Our target is the ribosomal silencing factor RsfS from the PVC group: MDVMMTAEEQARRIAQALEDCKGTDVKVYDVRGKSALADFYVVATGAAAPHLKALIAASQRAMKEAGVASYRTSGDPESGWIVVDYIDVIVHVFSPEARAYYALEKLWV

Our starting antibody Fv, numbered sequentially along each chain, is: VH: EVQLVESGGGLVQPGGSLRLSCAASGYTFTDMAMNWVRQAPGKGLEWVGIIRVSRGKTRYNQKFKDRFTISVDKSKNTLYLQMNSLRAEDTAVYYCARTLGIIAQLVLDYWGQGTLVTVSS VL: DIQMTQSPSSLSASVGDRVTITCRASKTIGYHVAWYQQKPGKAPKLLIYSADTLQSGVPSRFSGSGSGTDFTLTISSLQPEDFATYYCQQSVLVPATFGQGTKVEIK

A model of the two together, with the target as the first chain:
Amino acid sequence: MDVMMTAEEQARRIAQALEDCKGTDVKVYDVRGKSALADFYVVATGAAAPHLKALIAASQRAMKEAGVASYRTSGDPESGWIVVDYIDVIVHVFSPEARAYYALEKLWV
Amino acid sequence: EVQLVESGGGLVQPGGSLRLSCAASGYTFTDMAMNWVRQAPGKGLEWVGIIRVSRGKTRYNQKFKDRFTISVDKSKNTLYLQMNSLRAEDTAVYYCARTLGIIAQLVLDYWGQGTLVTVSS
Amino acid sequence: DIQMTQSPSSLSASVGDRVTITCRASKTIGYHVAWYQQKPGKAPKLLIYSADTLQSGVPSRFSGSGSGTDFTLTISSLQPEDFATYYCQQSVLVPATFGQGTKVEIK
Repeated sequence: MDVMMTAEEQARRIAQALEDCKGTDVKVYDVRGKSALADFYVVATGAAAPHLKALIAASQRAMKEAGVASYRTSGDPESGWIVVDYIDVIVHVFSPEARAYYALEKLWV
Repeated sequence: EVQLVESGGGLVQPGGSLRLSCAASGYTFTDMAMNWVRQAPGKGLEWVGIIRVSRGKTRYNQKFKDRFTISVDKSKNTLYLQMNSLRAEDTAVYYCARTLGIIAQLVLDYWGQGTLVTVSS
Repeated sequence: DIQMTQSPSSLSASVGDRVTITCRASKTIGYHVAWYQQKPGKAPKLLIYSADTLQSGVPSRFSGSGSGTDFTLTISSLQPEDFATYYCQQSVLVPATFGQGTKVEIK
């Protein structure tokens, strides 16, 4: 069965991949009932634009291995914020500055 | 370019039903989230709900829960709003609108011209 | 639901004037505000998102600022085509909510 994973299982798999790729402060948020766009957000910090790209690639590899191949990316590594959309799970990777500046996580706790 | 064209508005009696359509063109329909927003005559804007077109996942303003249903026909690039148990307060212009990307923002970058629904007793 | 309160409800201004419209959210929403322009009989048009990011094709006389709960839309030099109603919107929490609108009229 290619896709047996729940949204929460997908989020946990992604979180592990981001930690393995040296992402910091990796958090999983259940946003059902709060966000119009997804069930879970996974958030991580990378040190610089190349690291943000590597974190995104790590999440893509982890999801491809699990049979979840469809995704879209948006954002600008040089702005310090990249988003990957897996439909039920959205991944946010930030530079430290952008994570503090946008403060998205405060809206979900 | 991106075009959104609503249709299906008209006069309906209280308690009645109506289905609105929104024909989309000029972009890859399945890539985006689509919304319904309404505006009562002389009033402001009220968000009705959103659909993630690729999987049909919906979210609604709780005010419309159980009366309004958003759906899509991907083969026709068409968004629908099924409205049931209509009331006089549902009288409004109904707009379809596209979400600006899917980067965790519910921002509406393209809007249709709107279709008027009148519910009169 | 997050309430968005605009001020003023209406204003009269002359071509060339600097116009400022404010919007207050009932809860901190970071930078997650969009601004729309609506002319009579027309659909709203996106002007600004993320508080200060100008949508493509929007004249540079429009600008936005603010964070947290207080946001501002500024028109630096009002033009004849800018007489319209303006709406702010919080773009981050369900349900999306709009301000009540600010009508900008010819003085």

Every structure and binding outcome here is a computed prediction, with no experiment behind it.

We begin by evaluating heavy R52K + light G30L, and this mutant is a tighter predicted binder than the start. The lysine keeps the arginine's salt bridge to target D85 and hydrogen bond to the target L37 backbone, and also reaches the backbone of target I87. The leucine settles against target L104 and L107, where glycine has no steady contact. Covering these hydrophobic helix residues plausibly helps, but we cannot separate the two substitutions. Both go forward into the current lead.

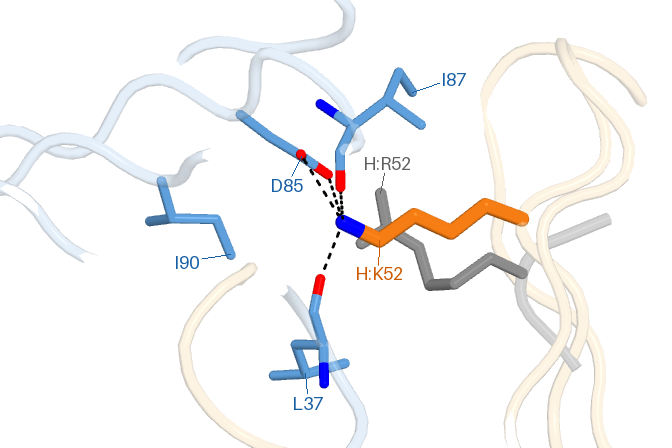
Heavy R52K is shown with target L37, D85, I87 and I90, with the old side chain gray, the new one orange and target residues blue. These views use one predicted model apiece and draw its polar contacts as dashes; some don't hold up in repeat predictions, and the text doesn't count them.

The computed binding call for light S91T is essentially no change. Neither serine nor threonine holds a steady contact with the target, so the extra methyl group seems to have little to act on. We keep the serine.

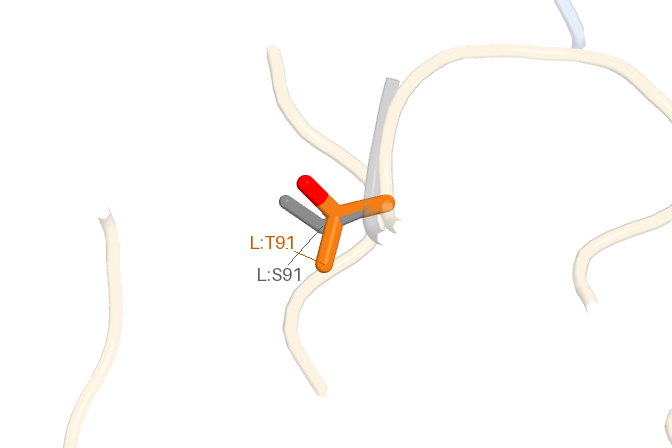
Light S91T is shown, with no target residue near enough to draw.

Our calculations indicate that heavy K57M + heavy R59H strongly disfavors complex formation. In the current lead, heavy K57 forms salt bridges with target D39 and D88, while heavy R59 pairs with target D39 and hydrogen bonds to the backbone of target S35 and A38. The mutant cannot be placed reliably on the target. Methionine is neutral and histidine mostly so, which suggests that these acidic loops miss their positive partners. We keep neither substitution.

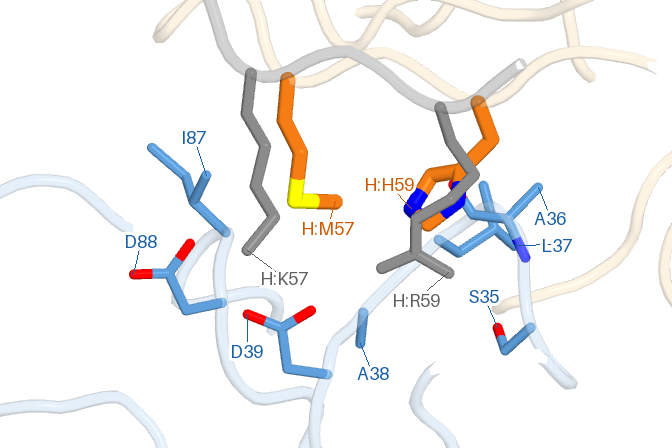
Heavy K57M + heavy R59H is shown with target S35 through D39, I87 and D88.

We check light H32F in silico, and it looks like a major binding upgrade. Histidine rests against target L104 alone, whereas phenylalanine lies across both target L104 and L107. Elsewhere, heavy R55 gains a hydrogen bond to the target Y86 backbone. This substitution comes alone, so it earns the credit, probably because a larger, nonpolar ring suits a pair of leucines. It joins the current lead.

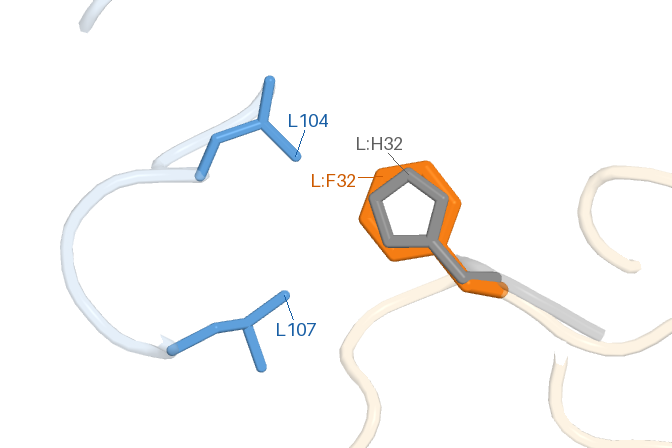
Light H32F is shown with target L104 and L107.

Now heavy R55T is under evaluation, and the result is a far looser predicted binder than the current lead. The arginine bonds to the target Y86 backbone, leans on target I87 and forms a salt bridge with target D88. Threonine retains only the isoleucine contact, and the pose shifts. It seems to lack the reach and charge this loop calls for, so the arginine stays.

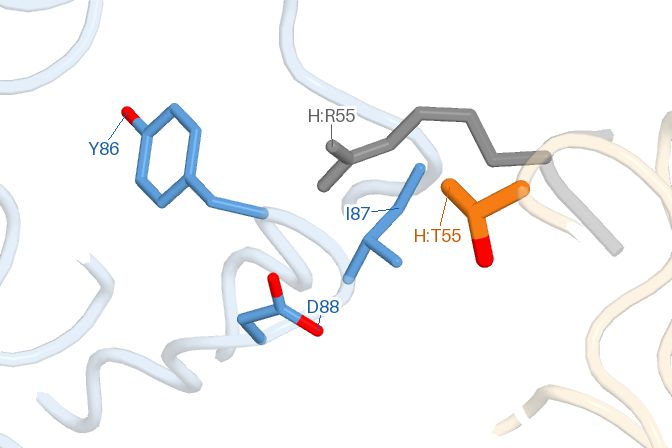
Heavy R55T is shown with target Y86, I87 and D88.

For heavy R59M, the predicted binding call is a large loss. The arginine lies against target A36 and pairs with target D39, and with methionine we get no trustworthy bound structure. Methionine is long and flexible too, so the missing charged group is the likely problem, even with heavy K57 still present. The current lead stands.

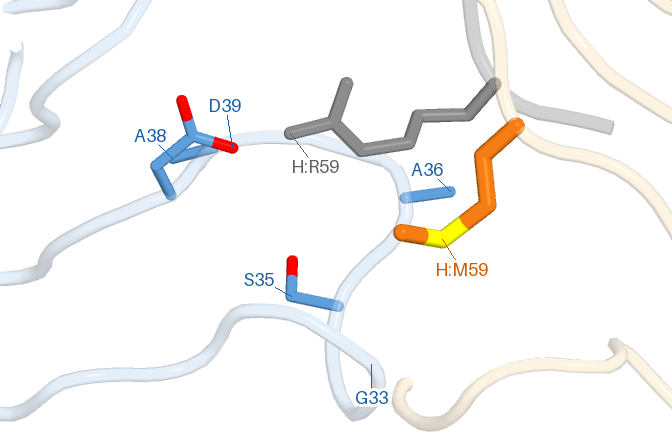
Heavy R59M is shown with target G33, S35, A36, A38 and D39.

The calculations say that heavy R59L + heavy G101L weighs heavily against complex formation. Heavy L59 preserves the contact with target A36 but gives up the salt bridge to target D39. Heavy L101, like the glycine before it, only grazes target R72. Either substitution could contribute, although the lost charge fits what we just saw with methionine. Both are dropped.

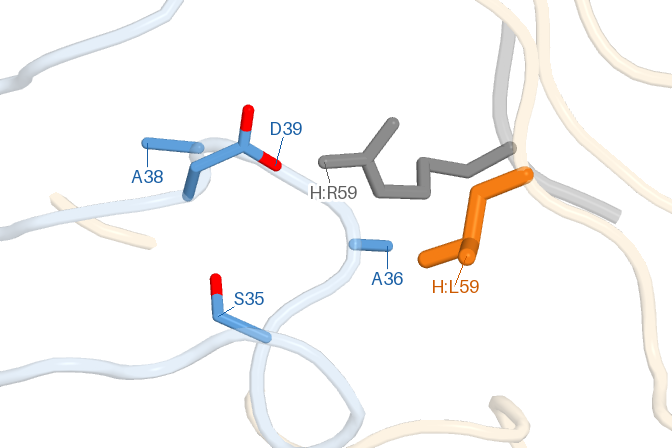
Heavy R59L is shown with target S35, A36, A38 and D39.

Checked in silico, light I29V + light V92K looks like a severe binding downgrade. In the current lead, light V92 sits against target L107, which light I29 only brushes. The mutant has no dependable pose, so we have no new contacts to inspect. A charged lysine beside that leucine is a reasonable suspect, but the pair leaves the question open. We take neither forward.

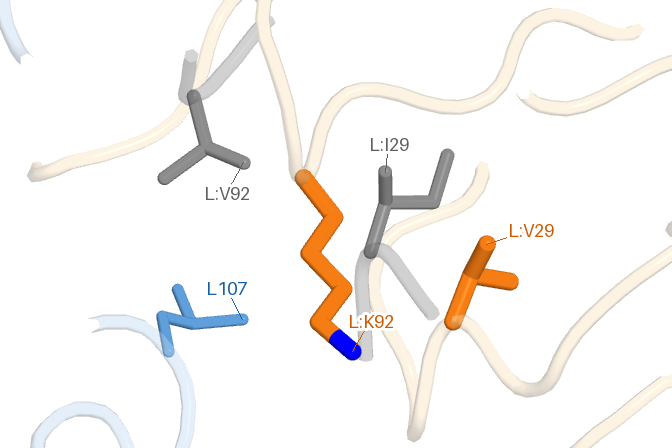
Light I29V + light V92K is shown with target L107.

Next we evaluate heavy G101D, and this mutant is predicted to bind about as tightly as the current lead. Glycine skims target R72 and S74, and aspartate makes a salt bridge to that arginine. Why no benefit? Perhaps the cost of stripping water from the charges cancels their attraction. A new salt bridge need not improve an interface, and we stay with glycine.

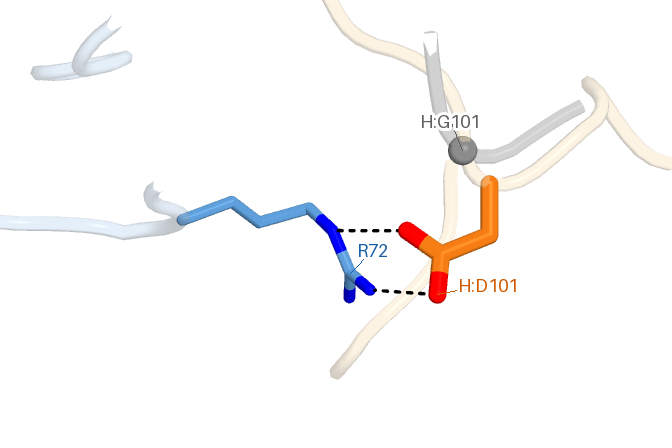
Heavy G101D is shown with target R72.

The modelled binding call for heavy R55N + light L93F is a loss. Asparagine still touches target I87, but the salt bridge to target D88 and the hydrogen bond to target Y86 disappear. The phenylalanine nestles against target L107 and W108, where leucine makes only glancing contacts with target K34 and L107. Apparently the added hydrophobic contact cannot make up for the arginine, though we never see either substitution alone. The current lead is unchanged.

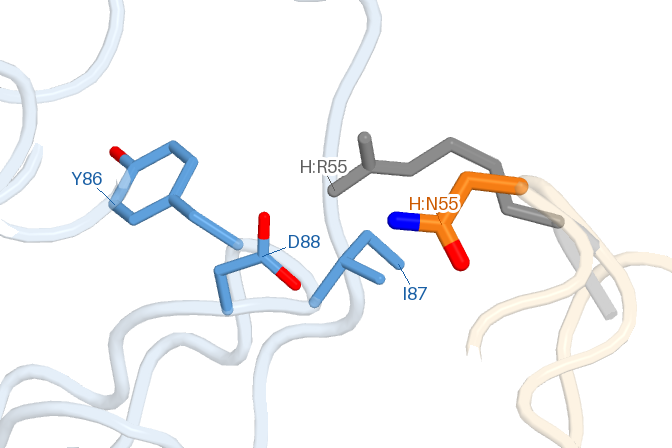
Heavy R55N is shown with target Y86, I87 and D88.

By our calculations, heavy K52R + heavy G101Q is roughly neutral toward complex formation. The restored arginine holds target D85 and the target L37 backbone, but lacks the lysine's hydrogen bond to target I87. Glutamine comes to rest on target R72, while heavy I103 loses its contact with that same residue. This looks like an even trade, and we adopt neither substitution.

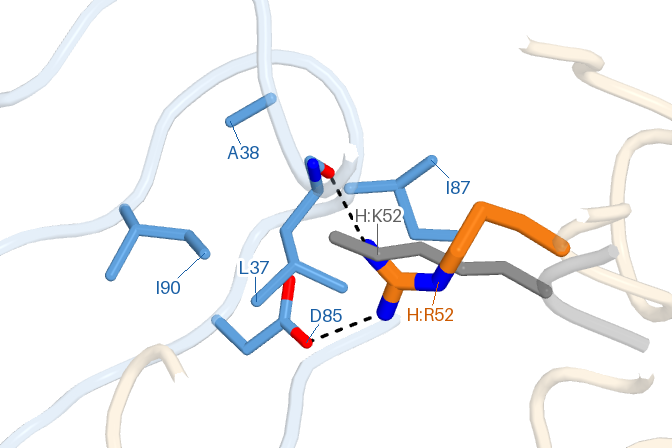
Heavy K52R is shown with target L37, A38, D85, I87 and I90.

An in silico check of heavy A104N + light F32K points to a steep binding downgrade. The alanine's close contact with target W81 gives way to an asparagine that merely skirts target L37, W81 and H92. The lysine hardly reaches target L104 and L107, which the phenylalanine covers. Both substitutions put polar groups in place of nonpolar contacts, so either could be responsible. Both are set aside.

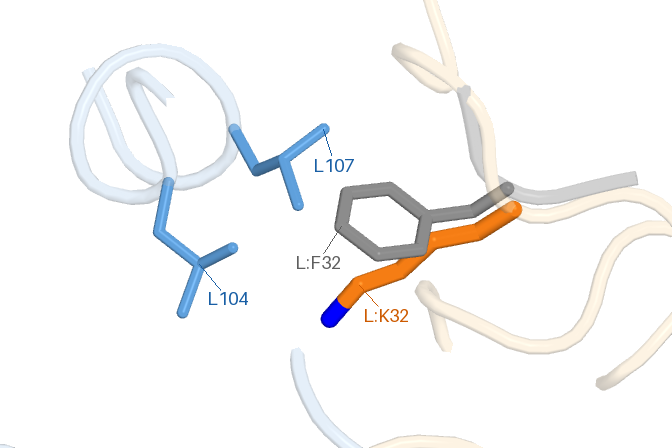
Light F32K is shown with target L104 and L107.

The mutant now being evaluated is heavy R55D + light F32Y, and it is a looser predicted binder than the current lead. Aspartate loses the arginine's hold on target Y86, I87 and D88. The antibody adopts a different pose, with the tyrosine against target W81 and H92 instead of target L104 and L107. With two substitutions and a changed pose, we learn little about the added hydroxyl itself. Neither is retained.

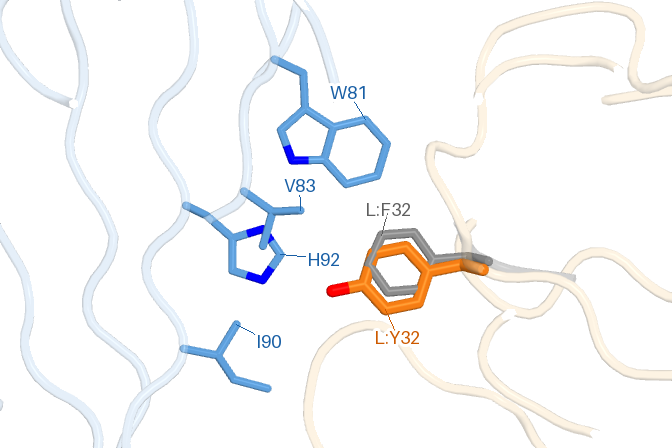
Light F32Y is shown with target W81, V83, I90 and H92, with the old binder laid onto the new pose.

For heavy K52R + heavy A104G, the computed binding call is a gain. Arginine again keeps the links to target D85, L37 and I87, apart from the hydrogen bond to the isoleucine. Glycine gives up the alanine's contact with target W81 and lightly touches target L37, Y41 and I90. Meanwhile, heavy R59 gains a hydrogen bond to the target L37 backbone and closes against target L37 and A38. Removing a methyl group may let the loops seat more snugly. The earlier neutral mutant containing heavy K52R hints that the glycine matters, but does not isolate it. Both substitutions enter the current lead.

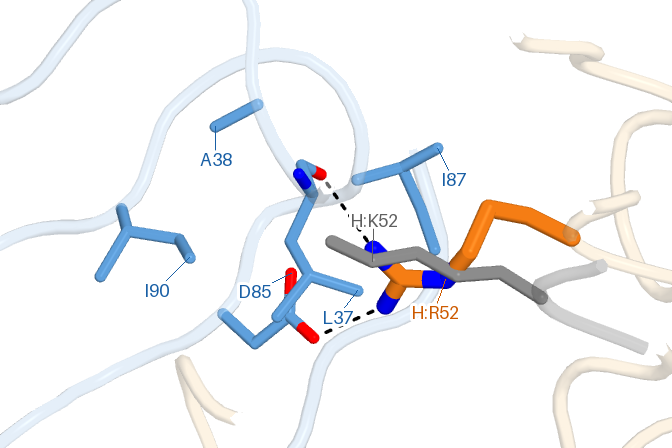
Heavy K52R is shown among target L37, A38, D85, I87 and I90.

Our calculations have heavy R55D strongly disfavoring complex formation. The arginine now lies against target V3 and I87 and pairs with target D88, so aspartate puts one negative charge beside another. Heavy R52 also switches partners, leaving target D85 and the L37 backbone for target D88 and the I87 backbone. Replacing attraction with repulsion probably unsettles the neighboring network as well. We keep the arginine.

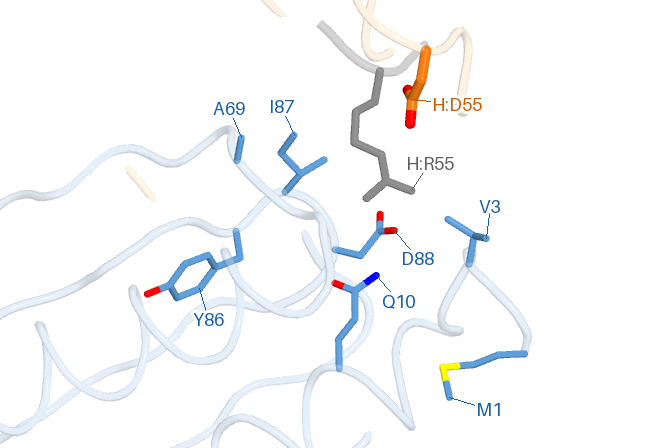
Heavy R55D is shown with target residues including V3, Y86, I87 and D88.

We check heavy L106R in silico, and it looks like a large binding downgrade. The leucine fits against target A36 and L37, and with arginine no convincing pose emerges. The likely reason is that this nonpolar spot cannot accommodate a long, charged side chain. The leucine stays.

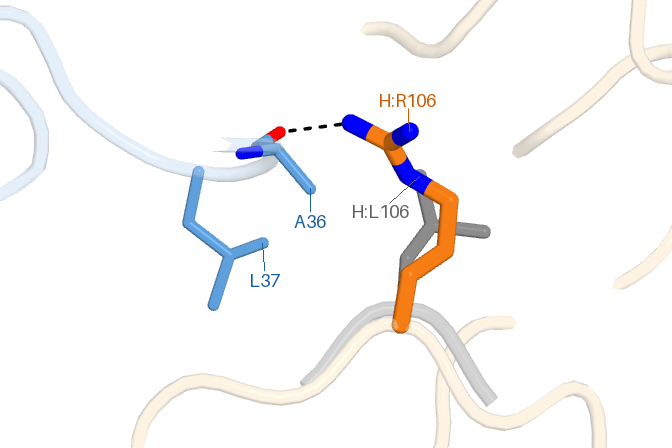
Heavy L106R is shown with target A36 and L37.

So the best design overall carries light G30L + light H32F + heavy A104G, with heavy position 52 back at its original arginine. It is predicted to bind far better than the start, with a confidently modelled interface. Its sequence is: VH: EVQLVESGGGLVQPGGSLRLSCAASGYTFTDMAMNWVRQAPGKGLEWVGIIRVSRGKTRYNQKFKDRFTISVDKSKNTLYLQMNSLRAEDTAVYYCARTLGIIGQLVLDYWGQGTLVTVSS VL: DIQMTQSPSSLSASVGDRVTITCRASKTILYFVAWYQQKPGKAPKLLIYSADTLQSGVPSRFSGSGSGTDFTLTISSLQPEDFATYYCQQSVLVPATFGQGTKVEIK

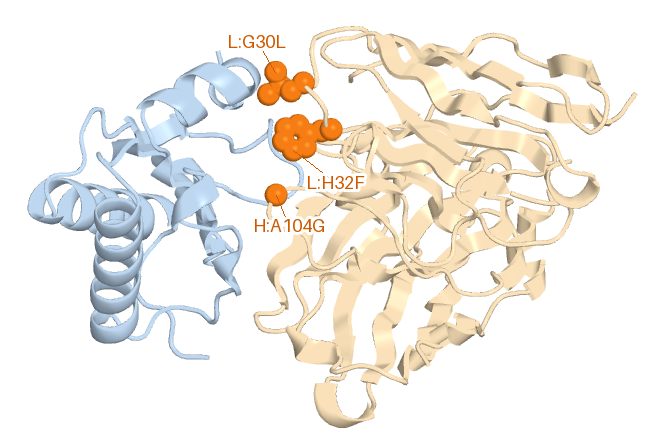
The whole final complex is shown with the target pale blue, the binder pale orange and side chains that differ from the start as orange spheres.

What, then, does this target want from a binder? The predictions favor long, positive side chains facing target D39, D85 and D88. That means arginine at heavy 55 and 59, where single substitutions are very costly, and arginine or lysine at heavy 52. Heavy K57 belongs to the same network, although it is never varied alone.

They also favor hydrophobic cover for target L104, L107 and W108, supplied by light L30, F32, V92 and L93, with the clearest evidence for the phenylalanine. Nonpolar heavy L106 suits target A36 and L37, and the best design pairs heavy R52 with a glycine at heavy 104. Heavy I103 against the target's strands, and backbone hydrogen bonds from heavy D31 and light V94, complete the modelled interface, though these positions go untested.

What the predictions discourage is removing or reversing the positive charges, and putting charged groups into the hydrophobic contacts. They show no clear reward for threonine at light 91 or for an extra salt bridge from heavy 101. The favored binder meets the acidic patch with positive charge and the helical leucines with nonpolar side chains.